A glutamine on the edge of a target strand sits at the heart of this site, where the binder's first strand pairs with its backbone and a neighbouring side chain reaches its amide. The target is a type II toxin-antitoxin system RelE/ParE family toxin from an unclassified Cenarchaeum, possibly a single domain of it.

Target: MTSEVKWILVQSRQYEKHRKRYQHDQNVSKTLCERLKSLQDAKDPERLGDIKVGPLNGAYGTRLSKSVRLLFMVDRGAKIIRLLGIGDHKNVYHHD

Starting 84-residue binder: MNDDGYVTILVDDDGREYRETIDGAIVVVLSGPRESPDRQTLFVIARFPGRETVRFDPVTAPADVTDAQIRALAAVAVAELAAQ

Backbone model:
């Protein structure tokens, strides 16, 4: 598989706190790992998620389970993917 | 197999981010978590359009590093990238 450009994943303390909430959920953790590897190697990471509108305009979301989503943003100029949060769609928008 | 399988940068939520275009390259300098009350790690990322992004070795800097010092670090990174 030819990879054109690798993306650097940037995570905050907030994202890390969200990730730890799910660290013992085997399905979420495995899917998260698979999604992050896919994002890092993707030509167009935006295609791996659905764009969000409203307060999270410009962010993308992808499912980790029936109710849990990973939120991310894509910075094409610097080739950075910013990991914004993990959680239930009604809770992933809350800052903490 | 390494369960991580990917490389990430952990940034300080209250840290600074510096972003500039220098000689056609985009440079981003990101503050990592504090190592001590007066020291922090800086991550330096630079990229020319159409080329792969380069992550330079992290730099230890004072917690009160100035904008001028960060700009100098970014300029060095771009010069090294251009020499590749």
């Amino acid at each position: 598989m030819t990879s054109e450009v690798k993306w650097i994943l940037v995570q905050s303390r907030q994202y890390e706190k969200h990730r730890k909430r799910y660290q013992h959920d085997q399905n979420v953790s495995k899917t998260l790992c698979e999604r992050l590897k896919s994002l890092q190697d993707a030509k167009d990471p935006e295609r791996l998620g659905d764009i969000k509108v409203g307060p999270l305009n410009g962010a993308y979301g992808t499912r980790l389970s029936k109710s849990v989503r990973l939120l991310f943003m894509v910075d094409r100029g610097a080739k950075i993917i910013r990991l914004l949060g993990i959680g239930d769609h009604k809770n992933v928008y809350h800052h903490d | 197999m390494n369960d991580d399988g990917y490389v990430t940068i952990l940034v300080d939520d209250d840290g600074r981010e510096y972003r500039e275009t220098i000689d056609g390259a985009i440079v981003v300098v990101l503050s990592g978590p504090r190592e001590s009350p007066d020291r922090q790690t800086l991550f330096v990322i630079a990229r020319f359009p159409g080329r792969e992004t380069v992550r330079f070795d992290p730099v230890t800097a004072p917690a009160d590093v100035t904008d001028a010092q960060i700009r100098a670090l970014a300029a060095v990174a771009v010069a090294e990238l251009a020499a590749q």

No experiment backs what follows: structures and binding outcomes alike are predictions. Binder strand 1 runs along target L9 to Q11, binder Y6 leans on a target helix, and binder E17 and R19 form salt bridges with target R82 and D75. Each step mutates the binder, starting from the incumbent, the best design so far.

With T8S and E52D applied, predicted binding is enhanced. In strand 1, serine keeps threonine's hydrogen bond to target Q11 and also nestles against it. The loop glutamate only grazed target V5, whereas aspartate lies against target E4, V5 and K6, despite sharing E4's charge. Binder T53 and R55 gain backbone bonds to target V5 and S3, so better strand pairing may be the benefit. Both mutations carry forward.

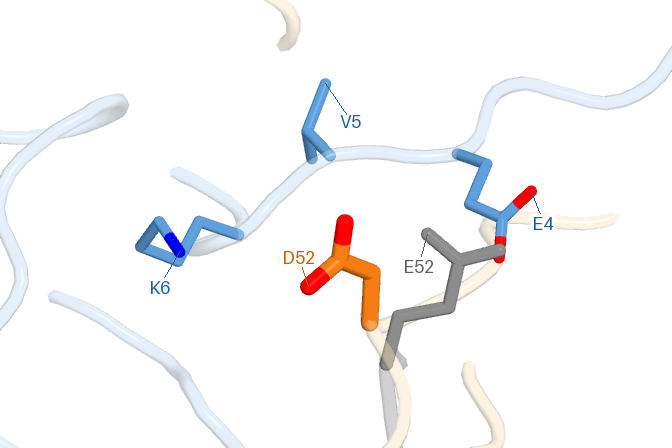
E52D beside target E4, V5 and K6, with the old side chain gray, the new one orange and target residues blue. Dashes in these pictures mark polar contacts in a single prediction; a bond that most other predictions lack is treated as absent in the text.

The modelled grip of the V7P, S8T variant loosens. Binder V7 made backbone bonds to target L9 and Q40, but proline, which has no amide hydrogen, only brushes them. Threonine retains the bond to target Q11, making proline the likelier culprit.

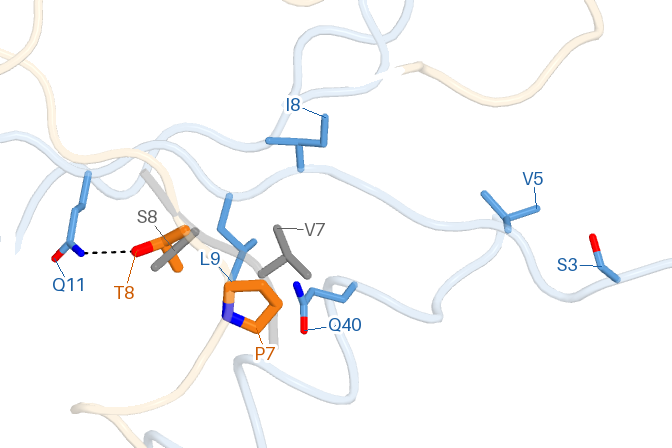
V7P and S8T with target S3, V5, L9, Q11 and Q40.

Carrying L10Y and D13A, the binder is expected to attach less firmly. Tyrosine extends strand 1's reach to target R13, but alanine gives up the loop aspartate's hydrogen bonds to the backbone of target R13 and Q14. That loss probably outweighs the added surface.

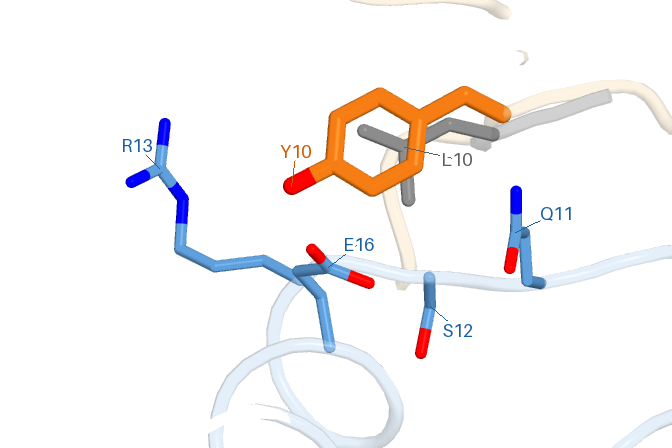
L10Y with target Q11, S12, R13 and E16.

Versus the incumbent, I9R with V54K is predicted to bind far worse. Arginine preserves the backbone pairing with target L9 and Q11 but loses isoleucine's contact with target V10. In strand 5, lysine abandons valine's hold on target T2 and E4. Long charged chains seem poor substitutes for compact hydrophobic ones here.

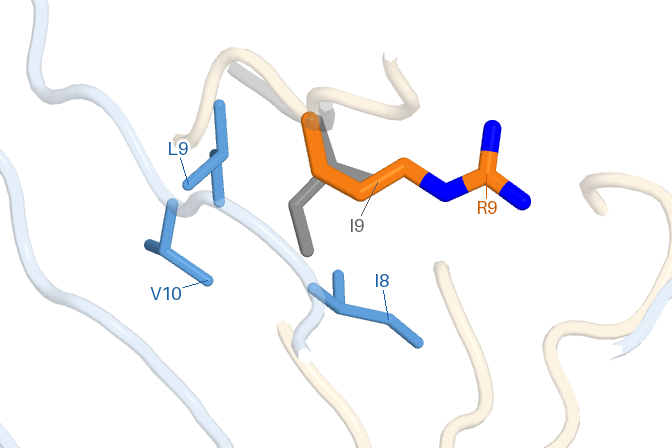
I9R with target I8, L9 and V10.

Here R19Q and T53E are examined. Predicted binding is greatly diminished, and no reliable pose emerges. Glutamine cannot make the salt bridge from strand 2 to target D75, and glutamate puts a charge where threonine touched hydrophobic target I8 and bonded to the backbone of target A78. Either could be responsible.

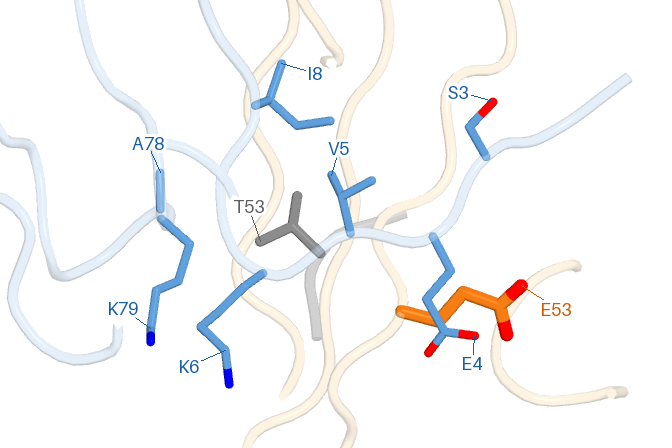
T53E, laid onto the earlier design's pose, with target V5, I8, A78 and K79.

With E17Q and I26K applied, computed binding is sharply reduced, leaving the binder's placement uncertain. Neutralising E17 in strand 2 removes the charge pairing with target R82, while lysine replaces a strand 3 isoleucine that covered target G77 and A78, a small patch with no charge to complement it.

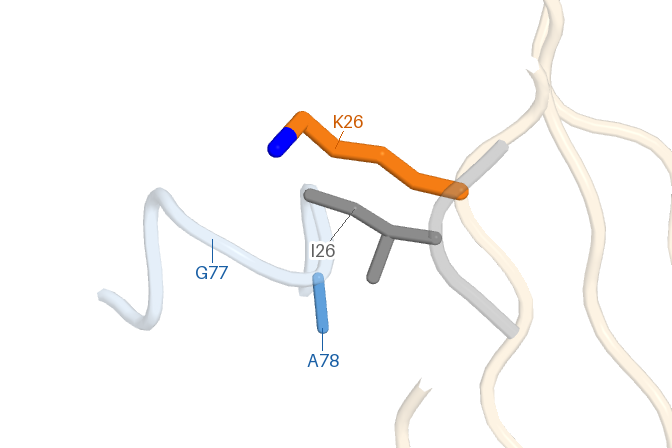
I26K with target G77 and A78.

The predicted grip of the I9V, D13L variant loosens greatly, again without a trustworthy pose. Valine shortens the side chain that met target V10, and leucine cannot accept hydrogen bonds from the backbone of target R13 and Q14. The latter looks the more drastic change, though neither is tested alone.

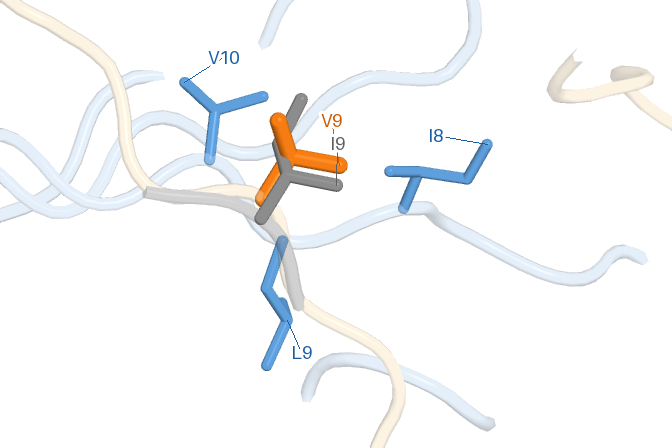
I9V with target I8, L9 and V10.

Carrying Y6N and E17L, the binder is expected to attach far less firmly, and its pose shifts. The loop tyrosine covered target L9, L36 and K37, while the small, polar asparagine merely skims target Q40. Leucine still touches target R82 but cannot form the salt bridge, so both hydrophobic and electrostatic anchoring appear to suffer.

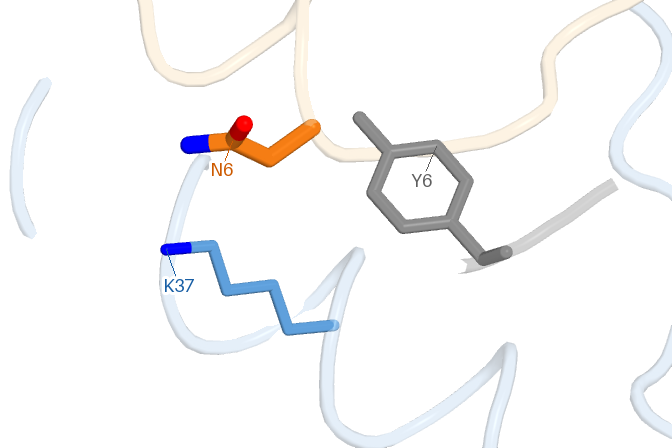
Y6N near target K37, with the old binder laid onto the new pose.

Versus the incumbent, Y6F with L10V binds worse in the prediction. Phenylalanine keeps the ring's contacts and adds target C33, while the shorter valine holds target Q11 but loses S12. Binder V28 and I45 also come away from target I80. Thinner packing may explain the decline.

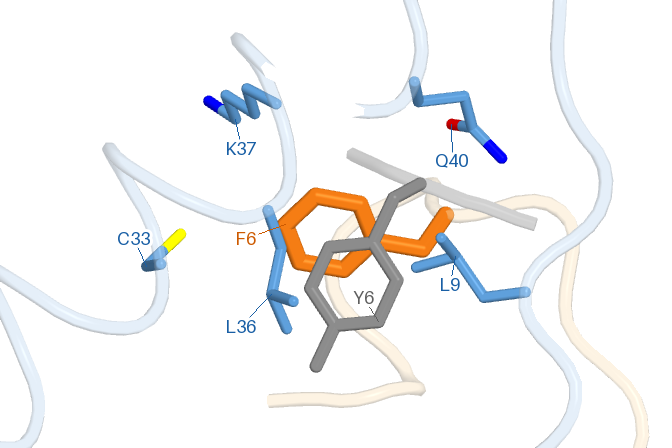
Y6F with target L9, C33, L36, K37 and Q40.

Here I9P and V54I are examined. Modelled binding is greatly diminished. Proline loses the backbone bond to target L9 and the contact with V10, and neighbouring binder S8 loses its bond to target Q11, consistent with a disrupted strand edge. Isoleucine at 54 finds no lasting partner in place of target T2 and E4.

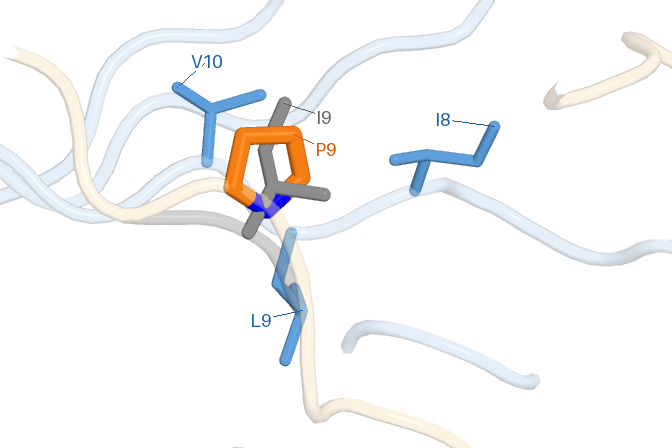
I9P with target I8, L9 and V10.

With D13E and T53I applied, predicted binding is roughly maintained. Glutamate reproduces aspartate's bonds to the backbone of target R13 and Q14, suggesting that the carboxylate matters more than its length. Isoleucine trades threonine's bonds to target V5 and A78 for contact with target K79, while staying on I8. Neither mutation is kept.

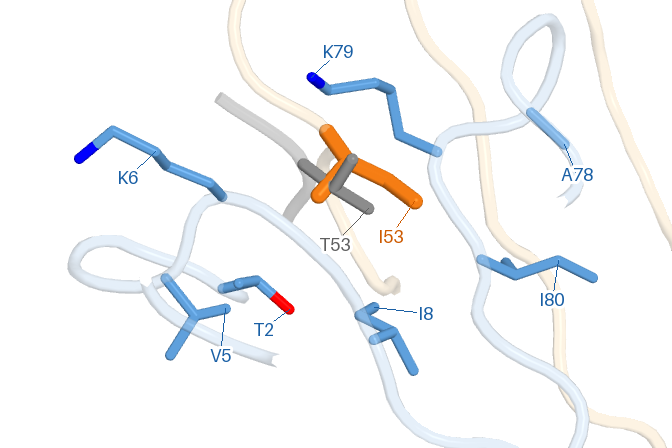
T53I with target V5, I8, A78 and K79.

The computed grip of the D4T, D57E variant loosens. Binder D4, in a loop, had a backbone bond to target K37, which threonine only grazes. In strand 5, D57 bonded to the backbone of target M1 and T2, but glutamate makes no stable contact. Both peripheral attachments appear to fray.

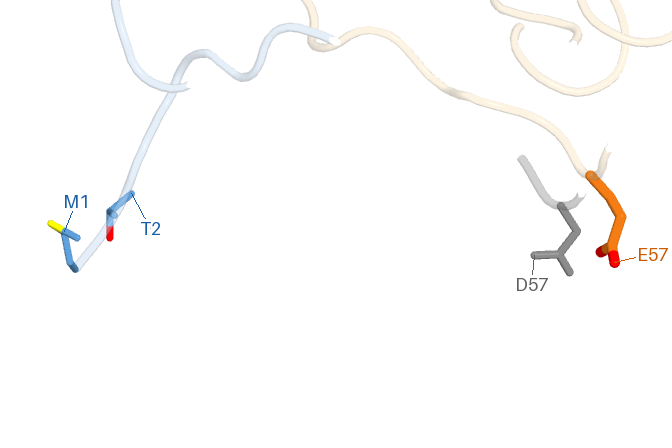
D57E with target M1 and T2.

Carrying Y6F and I26Y, the binder is predicted to attach far less firmly. Phenylalanine again retains the helix contacts. Tyrosine at 26 touches target G77 but loses A78, and the backbone bonds of binder T53 and R55 to target V5 and S3 disappear. The bulky ring may be unseating the sheet, although Y6F cannot be cleared.

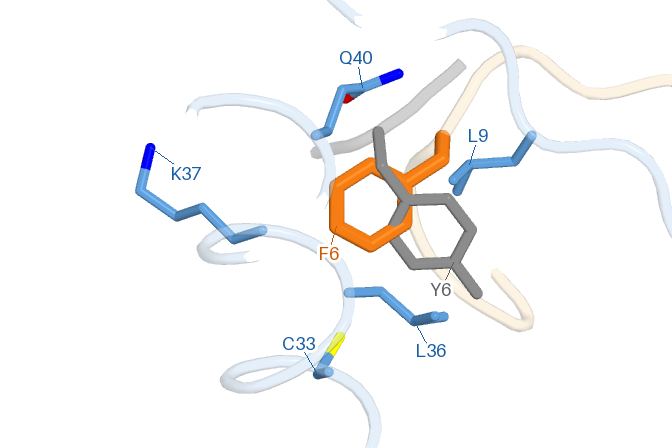
Y6F against target L9, C33, L36 and K37.

Versus the incumbent, E17P with D57Y is expected to bind far worse, and yields no dependable pose. Proline removes the salt bridge to target R82 and probably distorts strand 2, while tyrosine replaces the aspartate that held target M1 and T2.

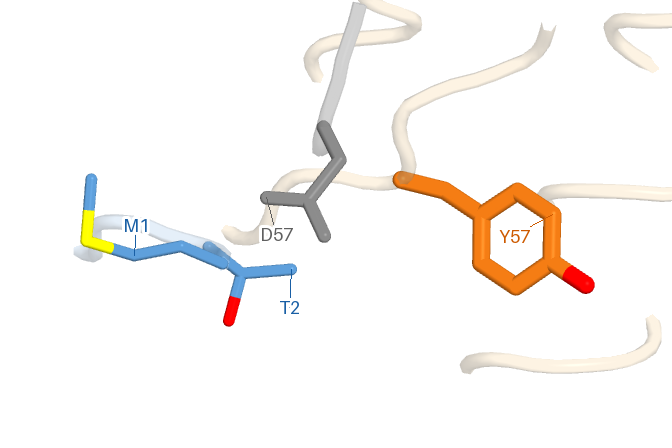
D57Y, laid onto the earlier design's pose, with target M1 and T2.

Here F56Y and D57Q are examined. Predicted binding is greatly enhanced. In strand 5, phenylalanine touched only target T2, whereas tyrosine pairs with the backbone of target S3, makes a further hydrogen bond to it and rests on target I8. Glutamine all but releases target M1 and T2. Binder D52 gains a salt bridge to target K6, and binder R47 a bond to the backbone of target R76. The strand appears to slip by one residue, with binder V54 now pairing with target V5. Credit belongs to the pair, and both carry forward.

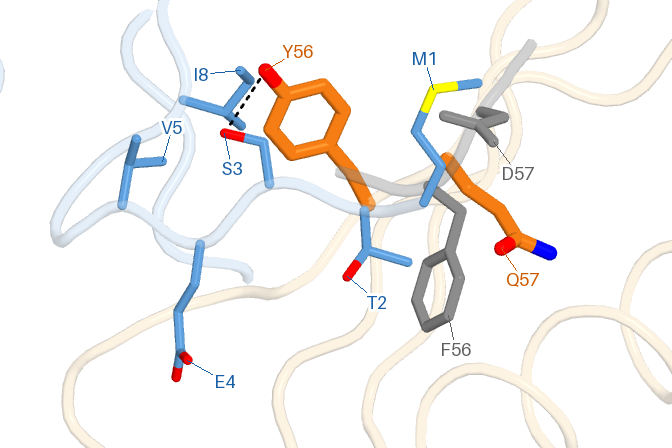
F56Y and D57Q with target M1, T2, S3 and I8.

With D4E and R55H applied, modelled binding is about the same. Glutamate stays on target C33 and adds a backbone bond to K37. Histidine remains against target E4 but forfeits arginine's salt bridge. The effects may cancel or simply be small, and the incumbent stands.

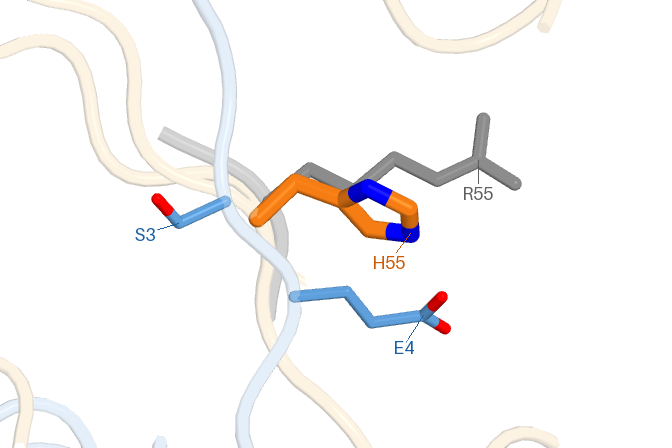
R55H with target S3 and E4.

The predicted grip of the G5V, V28F variant loosens. Binder position 5, in a loop, scarcely reaches target K37 either way. In strand 3, valine sat on target I80, but phenylalanine meets target A78 instead, and binder I26 loses that contact. Crowding is plausible, as is strain from replacing a flexible glycine.

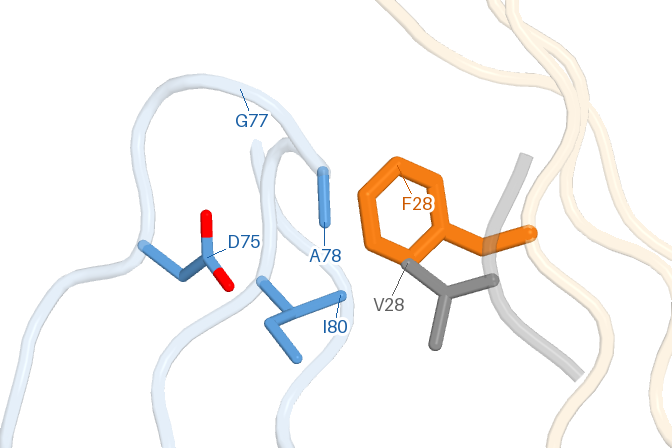
V28F with target D75, G77, A78 and I80.

Carrying V54H and Y56F, the binder is expected to attach less firmly. Both residues still touch target I8, but histidine loses valine's backbone bond to target V5 and its contact with K79, and phenylalanine loses the bonds to target S3. This fits a role for the tyrosine hydroxyl without isolating it.

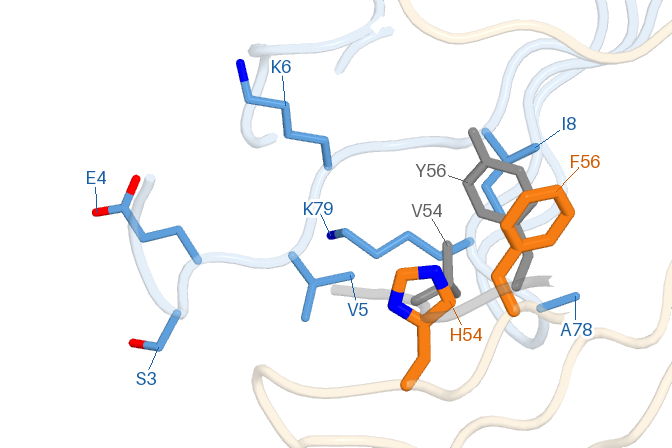
V54H and Y56F with target S3, V5, I8 and K79.

The best design combines T8S, E52D, F56Y and D57Q. It is predicted to bind far better than the start, with a confidently modelled interface.

Final binder: MNDDGYVSILVDDDGREYRETIDGAIVVVLSGPRESPDRQTLFVIARFPGRDTVRYQPVTAPADVTDAQIRALAAVAVAELAAQ

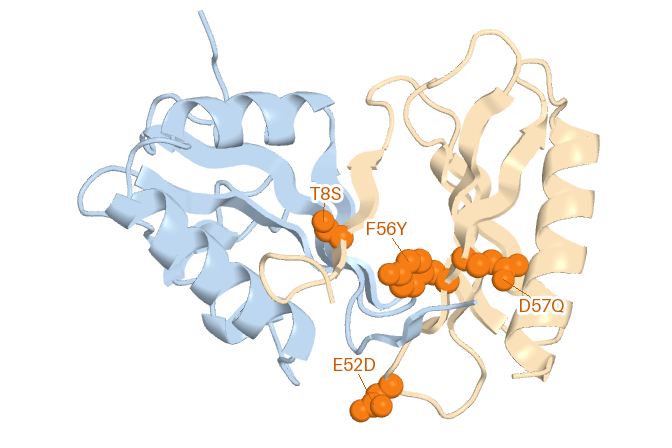
The final complex, with the target pale blue, the binder pale orange and side chains that differ from the start as orange spheres.

The predictions favor a binder that pairs with two stretches of target backbone: L9 to Q11 through strand 1, and S3 to V5 through strand 5. On the binder, that means serine at 8 for target Q11, isoleucine at 9 for target V10, leucine at 10, valine at 54, and tyrosine at 56 for target S3 and I8, alongside glutamine at 57. Around these, they favor tyrosine at 6 against the target helix, a carboxylate at 13 for the backbone of target R13 and Q14, and modest aliphatic residues at 26 and 28 over target G77, A78 and I80. Binder E17, R19 and D52 supply complementary charges for target R82, D75 and K6. Since mutations came in pairs, these individual preferences remain inferences. The changes to avoid are proline in the strands, charges on hydrophobic contacts, bulky rings at 26 or 28, and loss of the carboxylate at 13 or 17.